# Substitutions in a minibinder against methionyl-tRNA formyltransferase

The target is methionyl-tRNA formyltransferase from Pseudomonadota.

Target sequence: MTAPLRIIFAGTPEFAATSLASLLKTSHDIVAVYTQPDRPAGRGRKLTASPVKQLALEHNLPVIQPLSLKTESAQAELADFNADLMIVVAYGLILPKIVLDTPRFGCINVHASLLPRWRGAAPIHRALLAGDQETGITIMQMDVGLDTGNMLCKSTTPIYDTDTSQSLHDRLAALGAETLLQSLDQLAEALG

Starting binder: QSYYDDFFSFPKLKGDILYFFFIEEEDGEIYYAMVAVNEDGKVVEEIEYESLEELDEALEEFLQ

Co-folded model of the target and the binder:
């Protein structure tokens, strides 16, 4: 018997929205969705809600869009959600130590590379540009360092000669969501 | 879909201008860019970079 977790989800691009969509099918409670501010997108440069924000609004979830998590007010707002866990997928803001320590079980990150390779930004794009023949998903507990926390599990995929950025992105987004749900089932059972 | 390969987006406020550094795909091509918007949401500056390395360098300089 696993108890539902109270989860803060943080993410911005379509890669992250795939994981949020999968989480919404579980018994876990998404108590808040953090995403970057709306930005100009496309050739018209129209202010556009992130894919994560669009999905959150469709499901009537609270959307929080701070410019920074380093201020006391942003940190207090986050703490008031009383989350068990924060799940971070391509969010793009720095999480200071006080934020990393605020959820009861800390923060986990879904990273689109086989860490330690391609720490940091744009791991999908970098793997493809380098001509890597494989990549994957790393689930890790977050630390103050850039992608240096404890690795919880990994899932791999080949990179095919016919891949484009879009095809690799879509395959990794699905793999990331699957790997995340497996990790959560294990975590929820262990805490049960 | 408007954020294909947009794992590198960084909103940073300097003065009253919000800066976004990002990777974006359109019609199978990858673009590396910075877009700055004012308080009214209007684009006041836009830079396209020739490579990921140039985007990284620009972001590093911006953060200093």
């Amino acid at each position: 018997m696993t108890a539902p977790l109270r989860i803060i989800f943080a993410g911005t691009p379509e890669f992250a929205a795939t994981s949020l969509a999968s989480l919404l099918k579980t018994s876990h409670d998404i108590v808040a969705v953090y995403t970057q501010p709306d930005r100009p997108a496309g050739r018209g440069r129209k202010l556009t809600a992130s894919p994560v924000k669009q999905l959150a609004l469709e499901h009537n979830l609270p959307v929080i869009q701070p410019l920074s998590l380093k201020t006391e007010s942003a940190q207090a707002e986050l703490a008031d959600f009383n989350a068990d866990l924060m799940i971070v997928v391509a969010y793009g803001l720095i999480l200071p130590k006080i934020v990393l320590d605020t959820p009861r079980f800390g923060c986990i990150n879904v990273h689109a590379s086989l860490l330690p390779r391609w720490r940091g930004a744009a791991p999908i794009h970098r793997a493809l540009l380098a001509g890597d023949q494989e990549t994957g998903i790393t689930i890790m507990q977050m630390d103050v360092g850039l992608d240096t926390g404890n690795m919880l599990c990994k899932s791999t995929t080949p990179i095919y000669d016919t891949d484009t950025s879009q095809s690799l992105h879509d395959r990794l987004a699905a793999l990331g969501a699957e790997t995340l749900l497996q990790s959560l089932d294990q975590l929820a059972e262990a805490l049960g | 879909q408007s954020y294909y390969d947009d794992f590198f987006s960084f909103p940073k406020l300097k003065g009253d201008i919000l800066y976004f550094f990002f990777i974006e795909e359109e019609d199978g091509e990858i673009y590396y860019a910075m877009v700055a918007v004012n308080e009214d949401g209007k684009v006041v500056e836009e830079i396209e970079y020739e490579s990921l390395e140039e985007l990284d360098e620009a972001l590093e300089e911006f953060l200093q």

All structures and effects on binding here are a prediction model's estimates, not measurements.

## Candidate 1: F to P at position 20, F to Y at position 22, L to F at position 52

If the binder takes on these substitutions, its engagement with the target will likely be impaired. In the starting design, F20 lies along target P37 to P40, F22 against target R39, and L52 against target R126. The candidate cannot be placed reliably. Proline lacks a backbone NH and may disrupt its strand, but no single substitution can be blamed. The starting design remains the incumbent, the best so far.

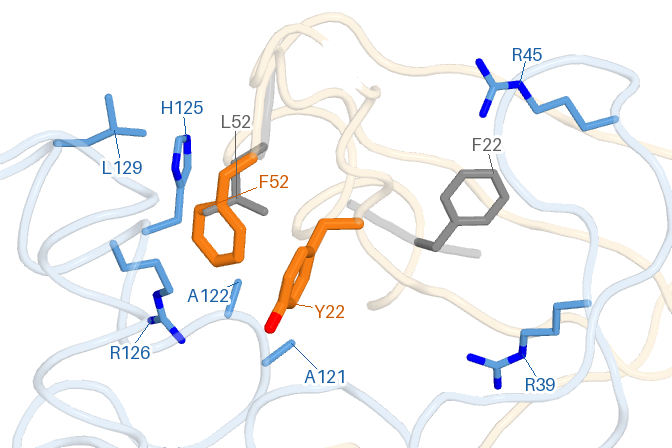
L to F at position 52 and F to Y at position 22, with old side chains gray, new ones orange, and target residues, including R39 and R126, blue. Each close-up shows one of several predicted models, with close polar atoms joined by dashes; the description keeps to bonds found in a majority of the models.

## Candidate 2: P to A at position 11

The prediction for this substitution is a large improvement. Binder P11 touched target Q36, P37 and L93. A11 keeps Q36 and forms a backbone-to-backbone hydrogen bond with target G92, so restoring the NH that proline lacks is a plausible cause. Binder K12 also reaches target I94, although binder E24 loses its salt bridge to target R45. This candidate becomes the incumbent.

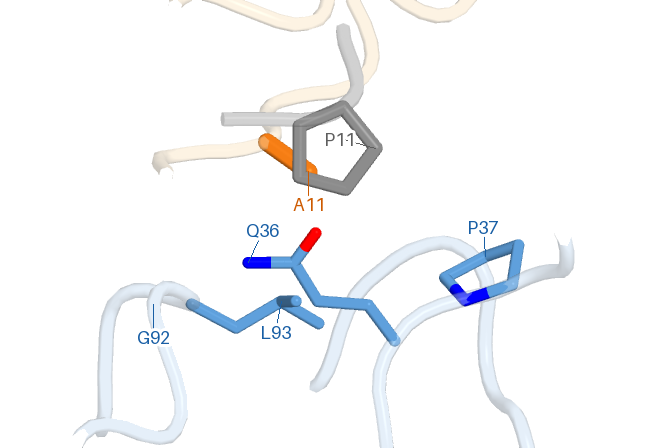
P to A at position 11, with target Q36, P37, G92 and L93.

## Candidate 3: D to H at position 5, L to M at position 13, L to E at position 52

Modelling places this candidate far below the incumbent. Binder D5 only grazed the target, while L13 rested on target L67 and L52 on target R126. No dependable binding arrangement emerges, so the contacts cannot show which change matters.

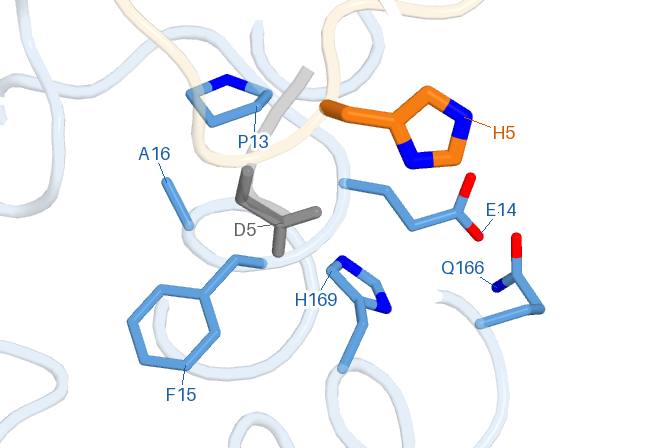
D to H at position 5, near target P13, Q166 and H169.

## Candidate 4: L to Y at position 13

The binder bearing this tyrosine is predicted to underperform the incumbent by a wide margin. Its leucine made a nonpolar contact with target L67, and now the binder's placement is uncertain. A larger, rigid ring may not fit there.

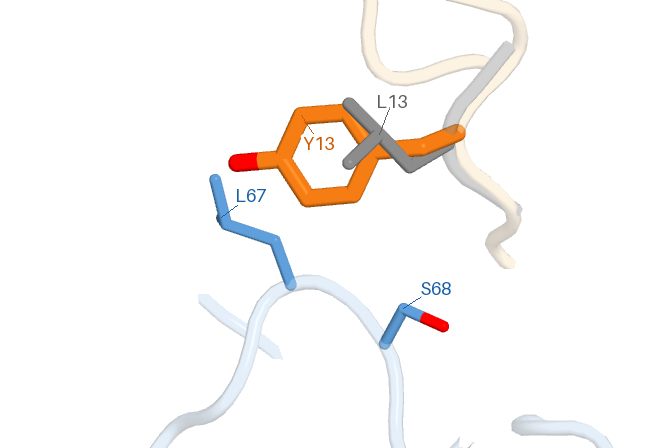
L to Y at position 13, overlaid on the earlier design's pose beside target L67 and S68.

## Candidate 5: L to I at position 63

With this isoleucine, the binder is a predicted hit comparable to the incumbent. L63, in the binder's helix, only brushed target I94, and I63 makes no lasting contact. The binder shifts, bringing its Y4 to target A121 and its L52 to target A122, without net benefit. The substitution is not kept.

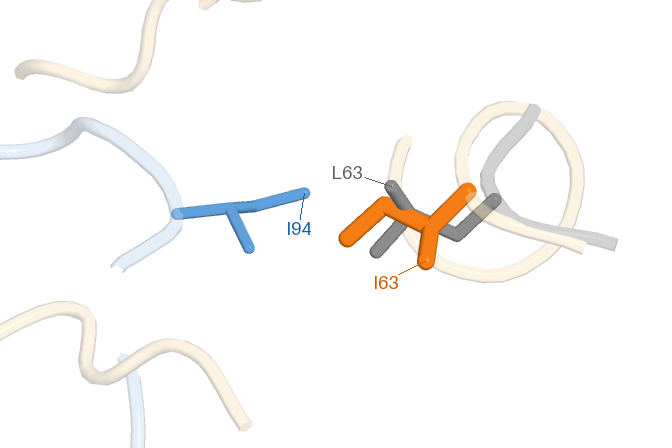
L to I at position 63, with target I94.

## Candidate 6: D to Y at position 5, F to R at position 20, L to V at position 63

Computed affinity after these substitutions turns out far lower. Binder positions 5 and 63 make little or no contact before or after. F20 covered target R39 and P40, whereas R20 puts a positive charge beside R39. Binder F22 also loses target R39, and binder V35 and V37 lose target P40. Repulsion is a reasonable suspect, though it is not tested alone.

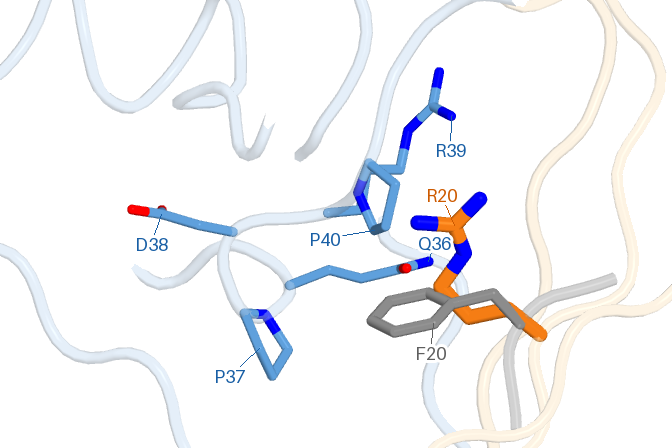
F to R at position 20, with target Q36 through P40.

## Candidate 7: E to Y at position 26

If the binder takes on this tyrosine, its engagement will likely be enhanced. Binder E26 lay against target R43 and hydrogen-bonded to its backbone; Y26 keeps only the packing. Along the same binder strand, F22 now meets target R45 and E24 regains its salt bridge to it, so the benefit may be indirect. Y26 joins A11 in the incumbent.

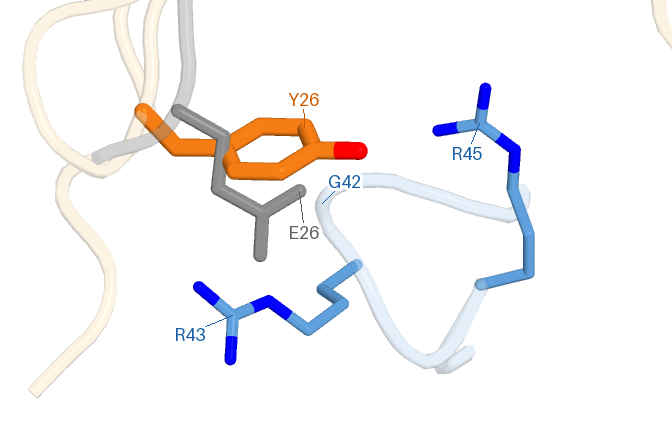
E to Y at position 26, with target G42, R43 and R45.

## Candidate 8: F to I at position 8, L to K at position 18, I to V at position 23

The prediction for this combination is a large setback. Binder F8 sat on target A121 and A122, L18 on target P37, and I23 on target H125. Shrinking two nonpolar side chains and charging another could weaken that packing, but there is no trustworthy modelled complex to confirm it.

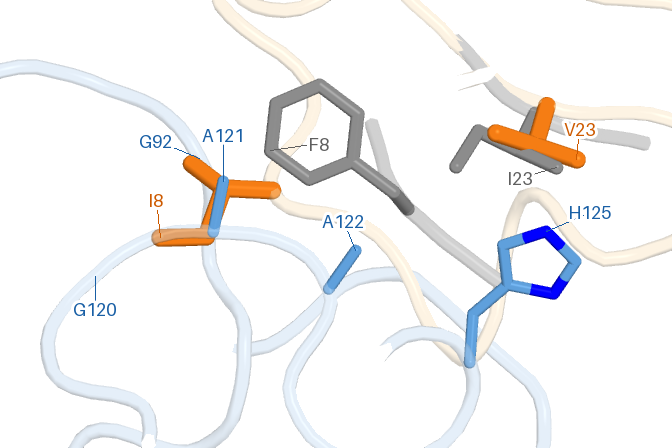
F to I at position 8 and I to V at position 23, overlaid on the earlier design's pose near target A121, A122 and H125.

## Candidate 9: S to N at position 9

Modelling places this substitution below the incumbent. Binder S9 hydrogen-bonded to target Q36 through both backbone and side chain. N9 keeps the backbone bond but otherwise turns to target T12 and the backbone of A90. The binder shifts, and its D56 loses a salt bridge to target R126. The longer side chain may gain local contacts at the expense of distant ones.

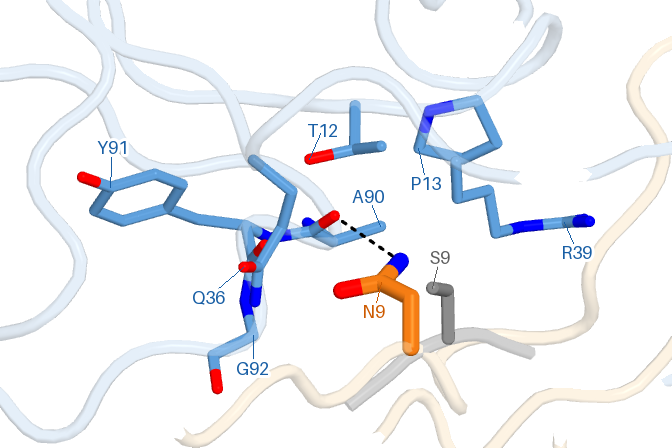
S to N at position 9, with target T12, Q36 and A90.

## Candidate 10: F to W at position 20

The binder bearing this tryptophan is expected to fall far short of the incumbent. W20 retains phenylalanine's packing against target R39 and P40, extends it to P37 and D38, and hydrogen-bonds to target Q36. These added contacts do not explain the decline.

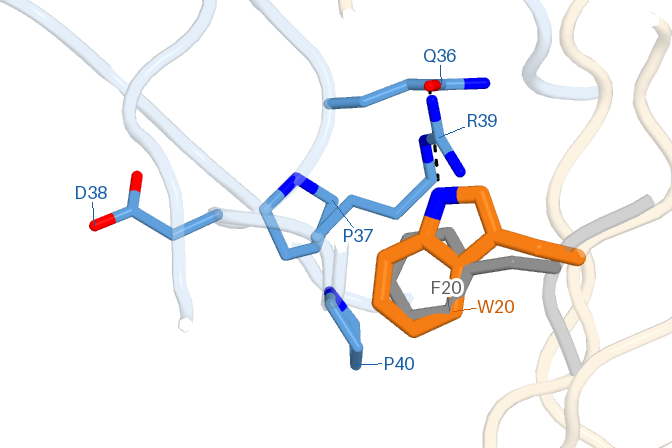
F to W at position 20, with target Q36 through P40.

## Candidate 11: K to Y at position 12

With this tyrosine, the binder is a predicted hit on a par with the incumbent. Binder K12 sat near the like charge of target K70; Y12 hydrogen-bonds to that lysine, and both touch target I94. The apparently friendlier chemistry brings no clear gain, so K12 stays.

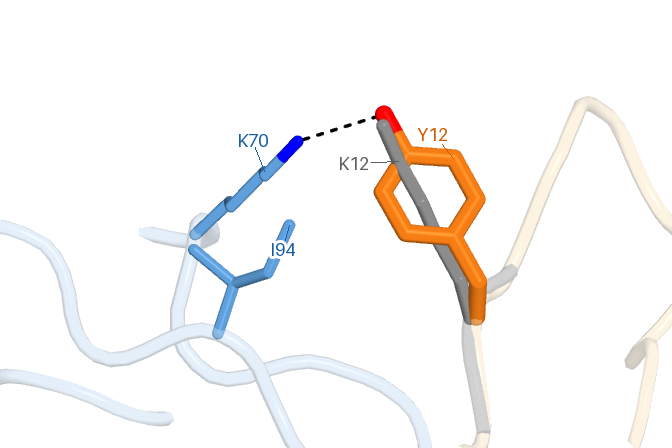
K to Y at position 12, with target K70 and I94.

## Candidate 12: D to I at position 5, D to V at position 6, F to W at position 20

Computed affinity after these substitutions turns out higher. Binder D5 scarcely reached target Q166, whereas I5 settles against S165, Q166 and H169 on a target helix. Binder position 6 trades a salt bridge with target R39 for nonpolar contact with target P13, and binder F7 gains target I124.

W20 makes the same contacts as in candidate 10, so the difference comes from positions 5 and 6, whose roles remain unseparated. Nonpolar side chains may suit this patch because charges are costly to bury. Whether W20 itself helps here is unknown. All three substitutions enter the incumbent.

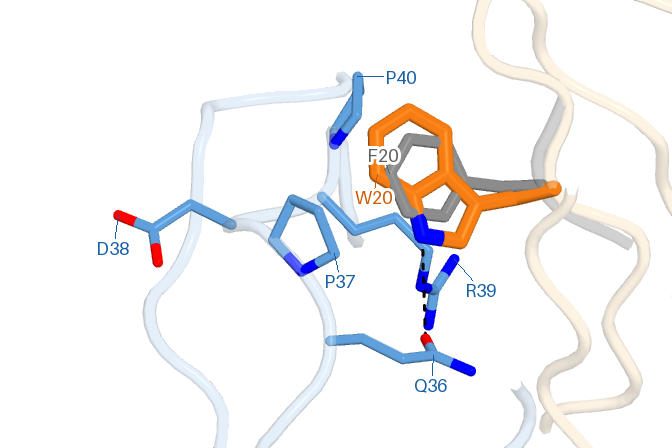
F to W at position 20, beside target Q36, P37, D38, R39 and P40.

## Candidate 13: F to W at position 10

If the binder takes on this larger ring, its engagement will likely be impaired. Binder F10 touched target I94, and W10 adds target G92. However, binder A11 loses its packing with target Q36, and W20 with target P40, suggesting that the bulk unsettles other contacts.

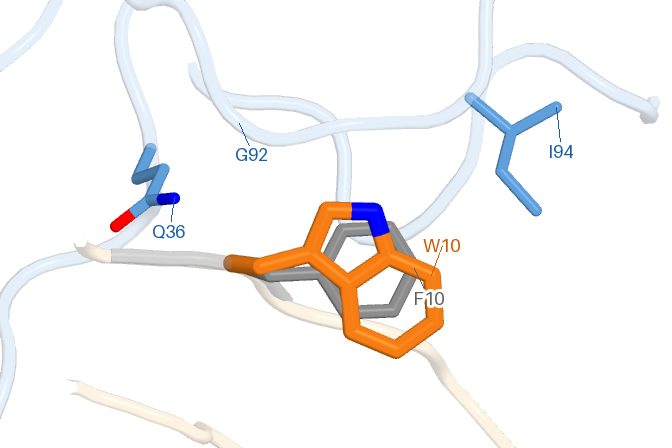
F to W at position 10, with target Q36, G92 and I94.

## Candidate 14: Y to W at position 4, I to L at position 5, L to V at position 18

The prediction for this set is a setback. Binder position 4 exchanges a hydrogen bond to target R39 for packing against target A41. L5 keeps isoleucine's partners, while position 18 moves from target P37 to L67. Losing tyrosine's hydroxyl may matter, but the effects cannot be separated.

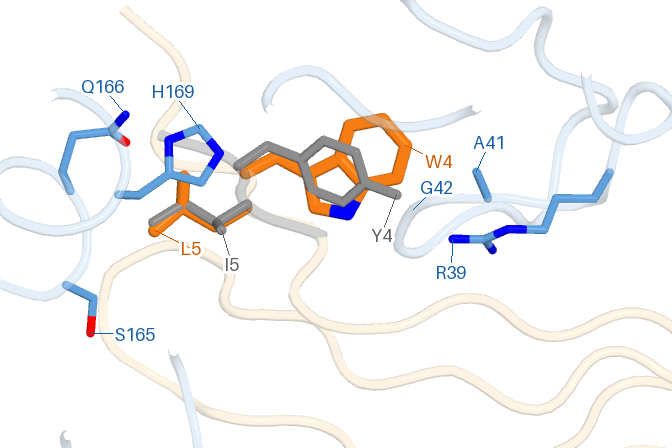
I to L at position 5 and Y to W at position 4, with target R39, A41, Q166 and H169.

## Candidate 15: Y to A at position 3

Modelling places this substitution level with the incumbent. Y3, in a binder loop, leaned on target Q166, which A3 hardly reaches. The ring therefore seems dispensable, though the incumbent keeps it.

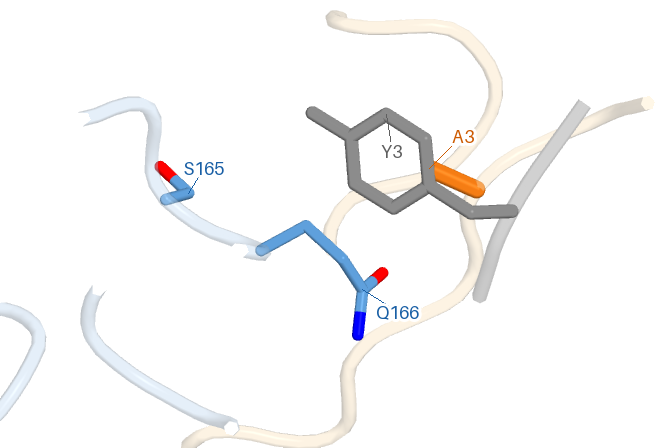
Y to A at position 3, with target S165 and Q166.

## Candidate 16: Y to F at position 3, I to D at position 5, A to P at position 11

The binder bearing these substitutions is predicted to perform far worse than the incumbent. F3 still meets target Q166. D5 replaces isoleucine's packing with hydrogen bonds to target H169 and the backbone of target E14. P11 touches target L93 but forfeits the bond to target G92. Binder V6, F7 and F8 lose target P13, I124 and A122, respectively. The decline agrees with candidates 2 and 12 without isolating either reversal.

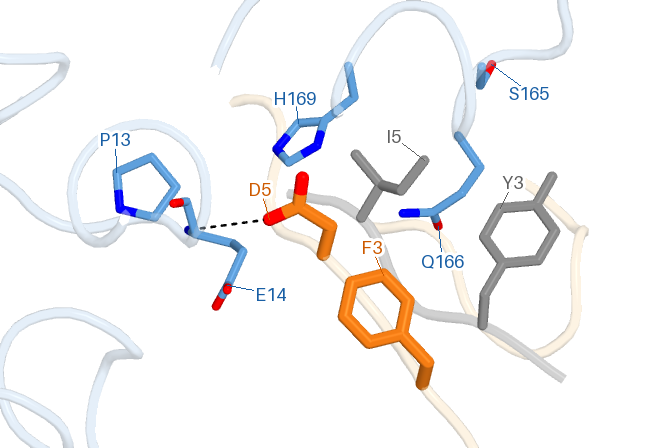
I to D at position 5 and Y to F at position 3, with target E14, Q166 and H169.

## The final design

Candidate 12 is the best overall, predicted to bind far better than the starting design. It carries I5, V6, A11, W20 and Y26.

Final binder: QSYYIVFFSFAKLKGDILYWFFIEEYDGEIYYAMVAVNEDGKVVEEIEYESLEELDEALEEFLQ

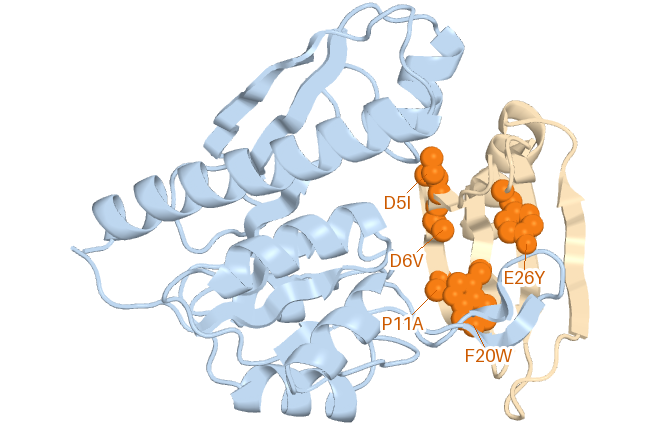
The final complex, with the target pale blue, the binder pale orange, and side chains that differ from the start as orange spheres.

## What this target wants from a binder

On the binder's first strand, the predictions most clearly favor alanine at position 11, with a backbone able to bond to target G92. They also favor a small serine at 9 for target Q36 and, taken together, branched nonpolar residues at 5 and 6 for target S165, Q166, H169 and P13.

On the second strand, the favored design lays aromatic rings at 20 and 22 against the target's P37 to R45 stretch. Tyrosine is preferred to glutamate at 26, perhaps indirectly. Acidic binder residues E24, E46, E48 and D56 pair with the target's arginines among R39, R45 and R126, while binder I23, I30 and Y32 surround target H125. These supporting contacts are not individually tested.

The predictions argue against proline at binder position 11, asparagine at 9, tryptophan at 10 and tyrosine at 13. Proline and arginine at 20 are suspect from combined changes only, and tryptophan there is favored only alongside I5 and V6. Added contacts alone do not assure better predicted binding, so judge each side chain together with the rest of the interface.